Mutations in a nanobody designed against a Desulfoluna Hpt domain

The target is a signal transduction histidine kinase phosphotransfer (Hpt) domain from Desulfoluna.

Target sequence: MDLKAIGEDLGLEESEFLEIVELFLETAEADITRLKQAIDGHDMQTLTEAAHSLKGSAGNLGFTEIYRLSKEIETAAREHTLDSLGPVLDSIETLKGDIQDALNAKTA

Starting nanobody sequence, numbered sequentially: QLQLVESGGGLVQAGGSLRLSCTASGSLDHAGWFRQGPGKEREFVAYIFGGDGIPYYADSVKGRFTISRDNAKNTLYLQMNSLKSEDTAVYYCAATSEGGRKLDVWGKGTRVTVSS

Folding the sequences together gives this model.
Amino acid sequence: MDLKAIGEDLGLEESEFLEIVELFLETAEADITRLKQAIDGHDMQTLTEAAHSLKGSAGNLGFTEIYRLSKEIETAAREHTLDSLGPVLDSIETLKGDIQDALNAKTA
Amino acid sequence: QLQLVESGGGLVQAGGSLRLSCTASGSLDHAGWFRQGPGKEREFVAYIFGGDGIPYYADSVKGRFTISRDNAKNTLYLQMNSLKSEDTAVYYCAATSEGGRKLDVWGKGTRVTVSS
Repeated sequence: MDLKAIGEDLGLEESEFLEIVELFLETAEADITRLKQAIDGHDMQTLTEAAHSLKGSAGNLGFTEIYRLSKEIETAAREHTLDSLGPVLDSIETLKGDIQDALNAKTA
Repeated sequence: QLQLVESGGGLVQAGGSLRLSCTASGSLDHAGWFRQGPGKEREFVAYIFGGDGIPYYADSVKGRFTISRDNAKNTLYLQMNSLKSEDTAVYYCAATSEGGRKLDVWGKGTRVTVSS
């Protein structure tokens, strides 16, 4: 994960982008928690809202795979097709972990 | 070409408030405020993504500064409360050009000086 390059694509210096990435990870953690609870509770409204939020924030920062997976969850929620979302959410959590690891490596 | 003009800077005593404005020549999408203090690197202050996006704030300004946008006036605002001497800087507005995600349009800046 090359956070400096991603930030440069947004026109941000590395230190500026790393601070925004910290804020993104906080928001993403909250959204992922909402996704888990909504899947377990079959709460389609919350599932759609949390997926939409994560899709937006990931897309804005250029985290393209999280954007794509979040869009998949959002579509599935609107179509009431929840059968295969566990692996999708697991992939999002892995990718978030990769971003966190890259951030930690820059701030250590 | 999108153009940005900041205004509202000035001299203010610690604990005071200022409101900065950034007037754009066209529609704003992703936009934010940055600052550069004397002898320091440019730093992020506040950012708001396009649409009705949630604002992001640097830790140093959380709870004191509020970013907002008036799409009808193509104007980005920064309300700065409880100002500290550490907030002394030239404040820049930045935005994405049409259809882009890159912050590639920058204003010339407005100076804020906080006296103790």

All structures and binding effects described here are computed predictions, not measurements.

Round 1 tests Phe49Met, replacing a binder ring that rests against target Asn60 and Leu61. Introducing it brings a decline in predicted binding, so the starting sequence remains the working design. The variant cannot be placed reliably on the target. Methionine is hydrophobic, but its flexible chain may substitute poorly for a flat ring.

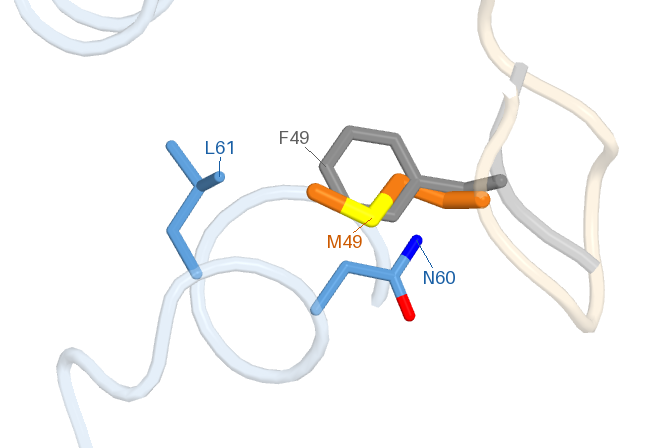
Phe49Met beside target Asn60 and Leu61, with the old side chain gray, the new one orange and target residues blue. Here and below, any dashes link polar atoms that lie close in one sampled model; only those that persist from model to model count as bonds in the text.

Round 2 makes Leu28Ile + Asp29Gly in the binder's first hypervariable loop, where neither residue touches the target consistently. This variant is predicted to be the stronger binder and becomes the working design. The new residues also lack stable contacts, so the gain has no direct explanation and cannot be assigned to either mutation.

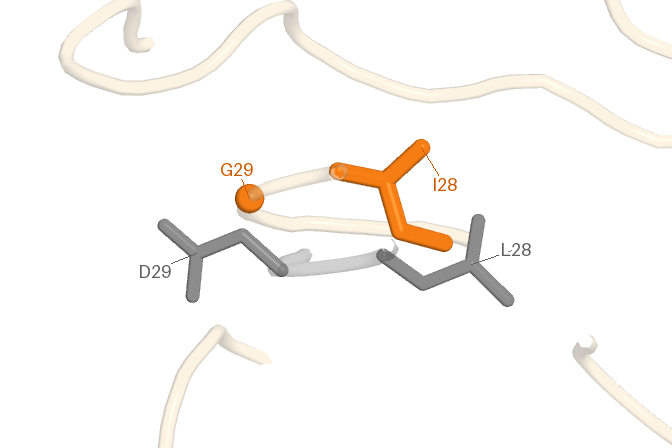
Leu28Ile + Asp29Gly, with no target residue near enough to draw.

Round 3, Phe49Ala + Glu98Pro, removes the ring beside target Asn60 and Leu61 and changes a third-loop glutamate with no regular partner. Predicted binding strength is far lower than for the working design. No dependable binding arrangement emerges, and either the lost ring or proline's backbone constraint could be responsible.

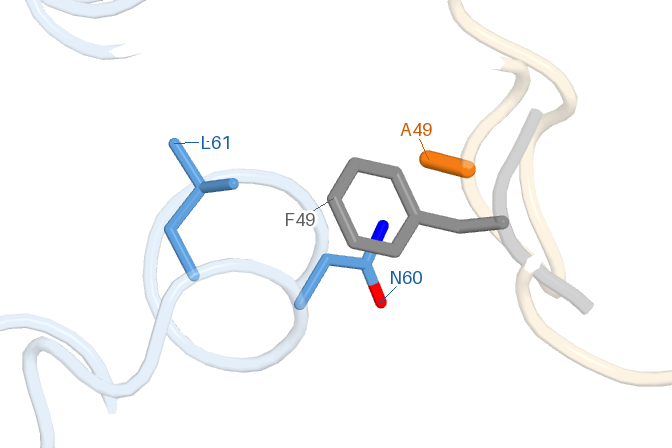
Phe49Ala with target Asn60 and Leu61.

Round 4, Phe49Met + Ser97Gly, alters the same ring along with a serine that has no lasting target contact. The computed result is that binding deteriorates. The variant's contacts are uncertain, but the glycine apparently fails to compensate for replacing the ring.

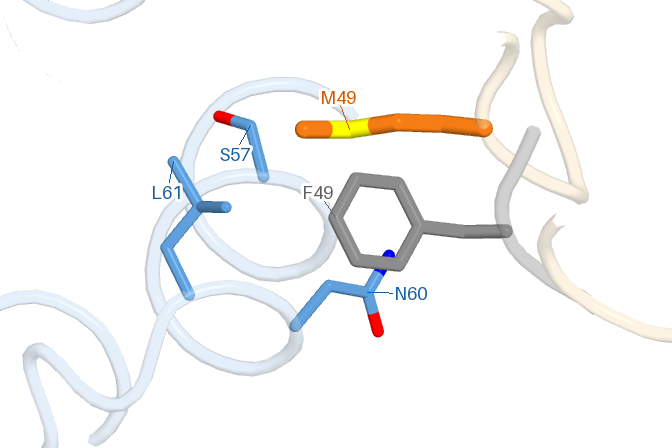
Phe49Met with target Ser57, Asn60 and Leu61.

Round 5 builds Phe49Met alone from the working design, again changing the neighbor of target Asn60 and Leu61. Toward the target, it is predicted to be the weaker binder. Its placement is unresolved, although agreement with round 1 suggests that the preference for phenylalanine persists with the altered first loop.

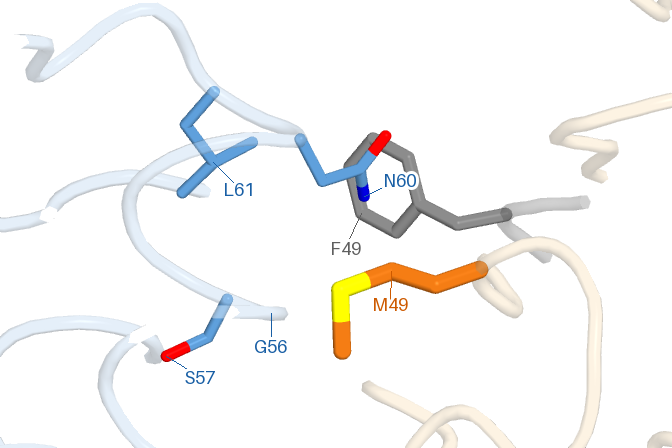
Phe49Met with target Gly56, Ser57, Asn60 and Leu61.

Round 6, Tyr56Ala, shortens a binder side chain lying against target Ile20 and Leu23. The mutation yields a decline in modelled binding. No reliable complex is obtained, but alanine is probably too small to cover these hydrophobic helix residues as tyrosine does.

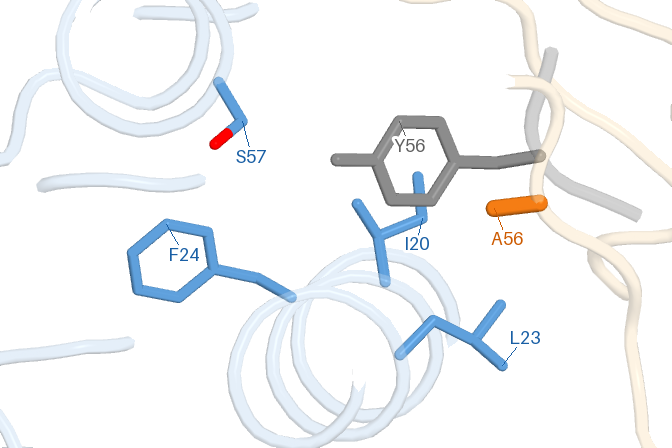
Tyr56Ala with target Ile20, Leu23, Phe24 and Ser57.

Round 7, Glu98Gly, removes a charged side chain with no persistent target contact. The variant is about equal to the working design in predicted binding and is not carried forward. Glycine finds no partner either, suggesting that this side chain matters little. Elsewhere, binder Phe44, Tyr56 and Arg101 gain contacts with target Leu23, Phe24 and Asn60, respectively, without evident benefit.

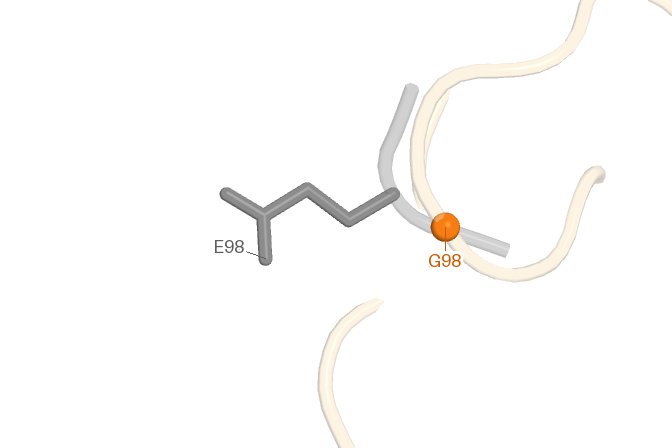
Glu98Gly, with no target residue within drawing distance.

Round 8, Phe49Leu, puts a branched aliphatic group in place of the ring against target Asn60 and Leu61. Computed binding strength falls far below that of the working design. The new contacts cannot be established, but hydrophobicity alone seems insufficient here, and the ring's shape or reach may matter.

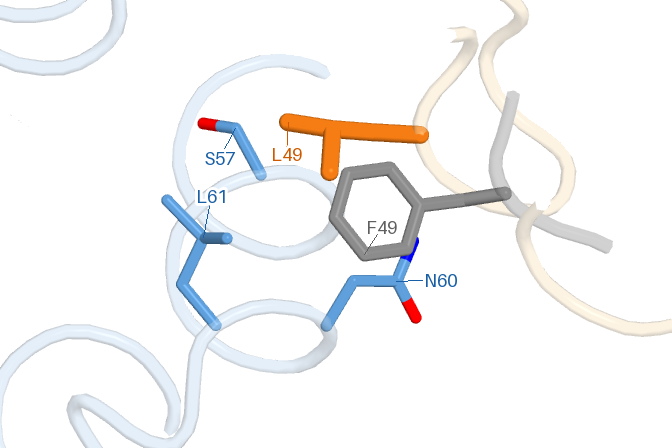
Phe49Leu with target Ser57, Asn60 and Leu61.

Round 9, Arg101Phe, changes a third-loop residue that leans on target Leu10. The prediction is that binding deteriorates sharply. The variant has no well-defined position on the target. Although phenylalanine often pairs well with leucine, this site may favor arginine's length, flexibility or charge.

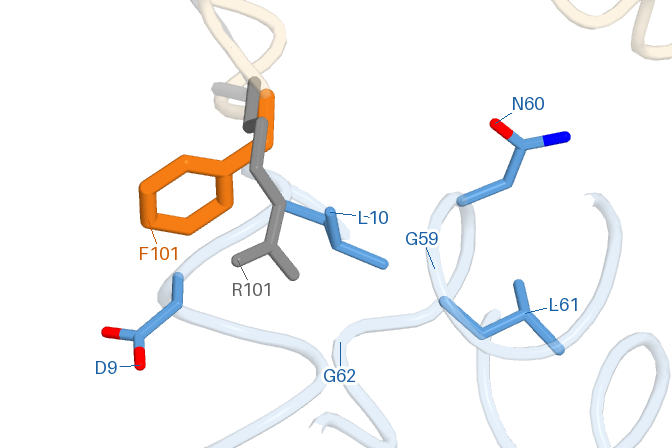
Arg101Phe laid onto the earlier design's pose, with target Asp9, Leu10 and Gly59 through Gly62.

Round 10 builds Phe49Gln + Lys102Thr, replacing both the ring beside target Asn60 and Leu61 and a lysine lying along target Leu10 and Gly11. It is modelled as much the weaker binder. Its docking is uncertain. Both mutations plausibly reduce nonpolar contact, and their effects cannot be separated.

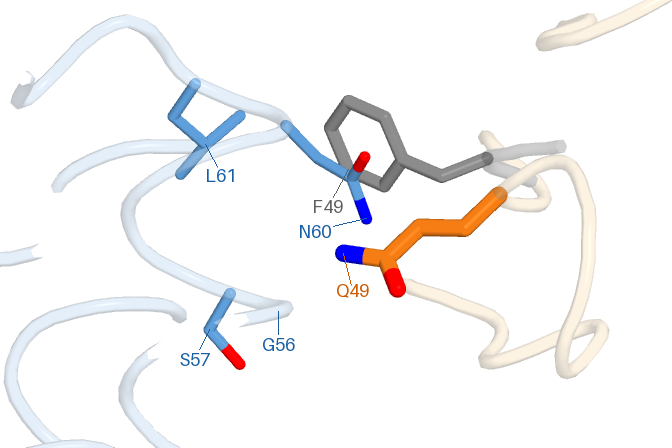
Phe49Gln with target Gly56, Ser57, Asn60 and Leu61.

Round 11, Arg101Asn + Lys102Gln, neutralizes two binder residues that touch target Leu10, with the lysine also meeting Gly11. Introducing the pair produces a large decline in predicted binding. No trustworthy contacts can be read, but losing long, positive side chains may be costly near acidic target Glu8 and Asp9.

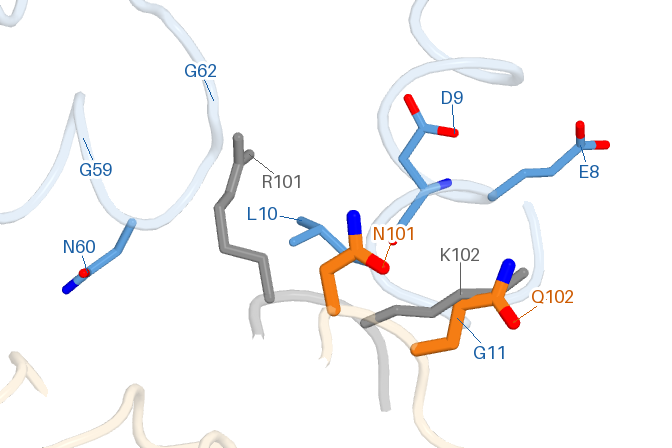
Arg101Asn + Lys102Gln with target Glu8 through Gly11, Gly59, Asn60 and Gly62.

Round 12, Lys102Leu, changes only the lysine against target Leu10 and Gly11. This variant is expected to be a far weaker binder than the working design. Its bound orientation is unclear. Where the target helix gives way to a loop, an unbranched chain with a charged tip may fit better than leucine.

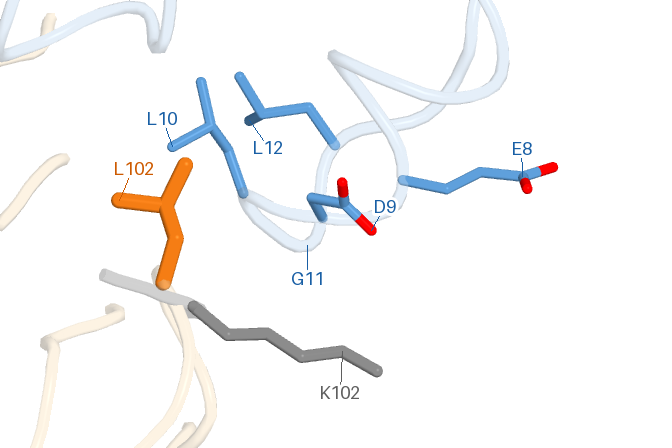
Lys102Leu laid onto the earlier design's pose, with target Glu8 through Leu12.

Round 13, His30Asn + Arg101Gln, replaces a histidine that grazes target Asn60 and the arginine beside target Leu10. Modelled binding strength is far lower than for the working design, and no convincing complex forms. Losing arginine is a plausible cause given round 9, although His30Asn may contribute.

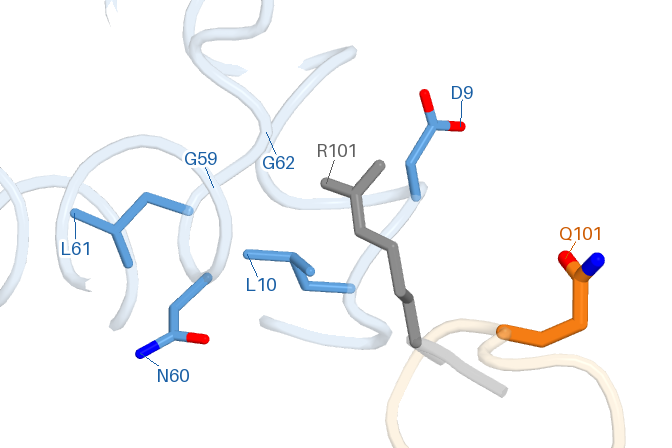
Arg101Gln laid onto the earlier design's pose, with target Asp9, Leu10 and Gly59 through Gly62.

Round 14, Pro55Ile, changes a residue at the end of the binder's second loop that has no sustained target contact. The computed result is that binding improves greatly, and the variant becomes the working design. Ile55 makes no consistent contact either, while binder Arg42 gains one with target Glu13 and binder Leu103 loses one with target Leu12. Removing proline's constraint may help neighboring residues settle, but the contacts alone do not explain so large a gain.

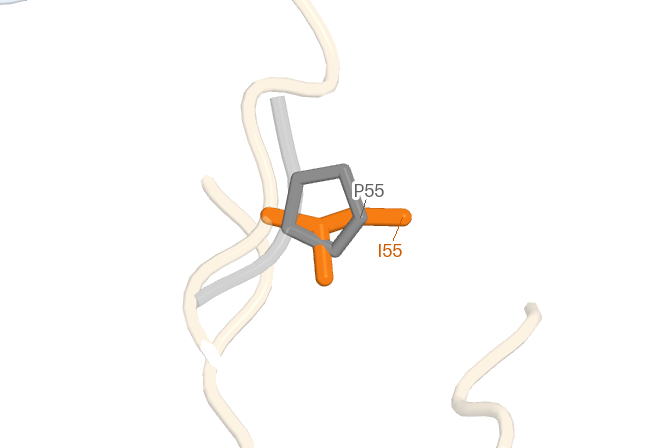
Pro55Ile, with no target residue close enough to show.

Round 15 builds Phe49Ala from this working design, trimming away the ring against target Asn60 and Leu61. It is predicted to be by far the weaker binder. Alanine still reaches Asn60 but loses Leu61, while binder Lys102 and Leu103 pick up target Asp9 and Leu12, respectively. Covering target Leu61 therefore appears to be an important part of the ring's role.

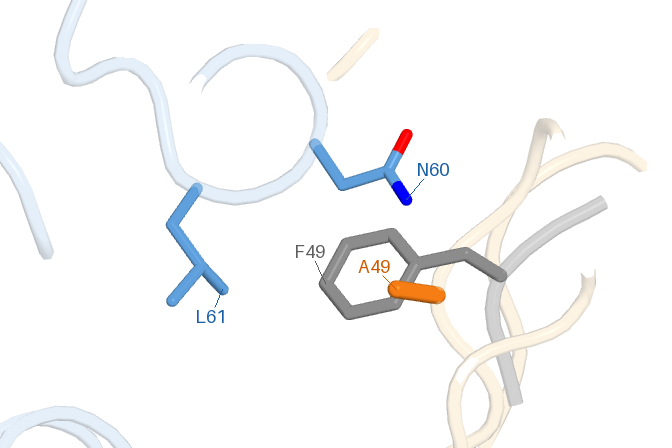
Phe49Ala with target Asn60 and Leu61.

Round 16, Arg101Thr, replaces an arginine that now only brushes target Asp9, Leu10 and Gly59 through Gly62. The mutation brings a decline in predicted binding. Threonine keeps faint contact with Asp9 and Leu10 alone, suggesting that arginine helps through its reach across both target segments or its charge near Asp9.

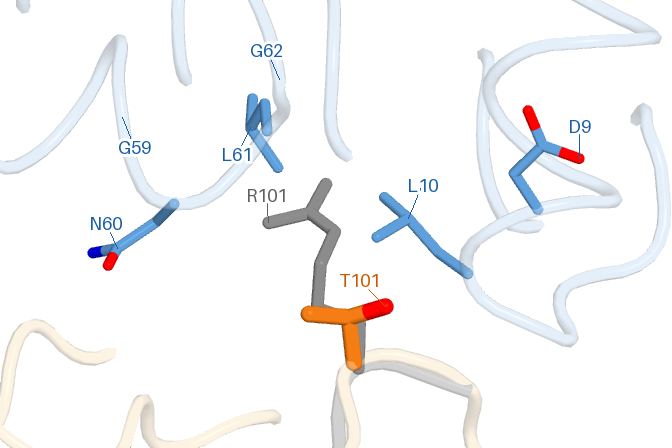
Arg101Thr with target Asp9, Leu10 and Gly59 through Gly62.

The best design carries Leu28Ile + Asp29Gly + Pro55Ile. It is predicted to bind far better than the starting nanobody, with moderate confidence in its modelled interface.

Final sequence: QLQLVESGGGLVQAGGSLRLSCTASGSIGHAGWFRQGPGKEREFVAYIFGGDGIIYYADSVKGRFTISRDNAKNTLYLQMNSLKSEDTAVYYCAATSEGGRKLDVWGKGTRVTVSS

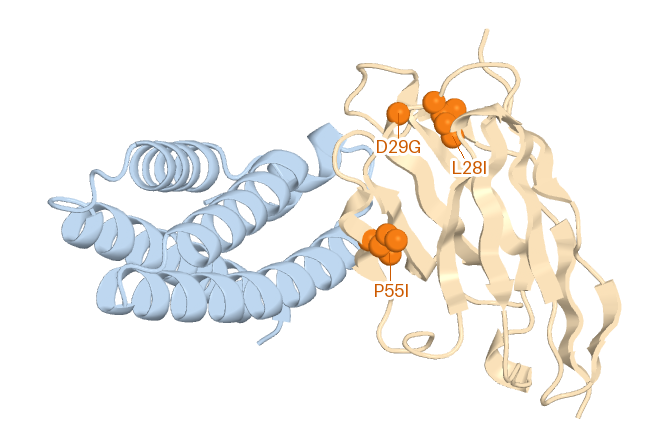
The final complex, with the target pale blue, the binder pale orange and side chains that differ from the start as orange spheres.

For this target, the predictions favor aromatic cover of hydrophobic helix surfaces, with binder Phe49 against target Asn60 and Leu61 and binder Tyr56 against target Ile20 and Leu23. They also favor long, positive side chains at binder positions 101 and 102, near target Leu10 and its acidic neighbors.

Other modelled contacts are untested by mutation. Binder Phe34 meets target Leu12 and Glu16, binder Phe44 covers target Glu16, Glu19, Ile20 and Leu23, and binder Ile54 lies against target Gly56 and Ser57. Binder Arg42 forms salt bridges with target Glu13 and Glu16. Hydrogen bonds join binder Asp52, Asp59 and Leu103 to target Asn60, Glu19 and Leu10, respectively, the latter two involving backbone atoms.

Outside the direct contacts, the predictions favor Ile28 together with Gly29 in the binder, and isoleucine over proline at 55. They disfavor small or aliphatic replacements for Phe49, truncation of Tyr56, and the neutral substitutes tried for Arg101 and Lys102.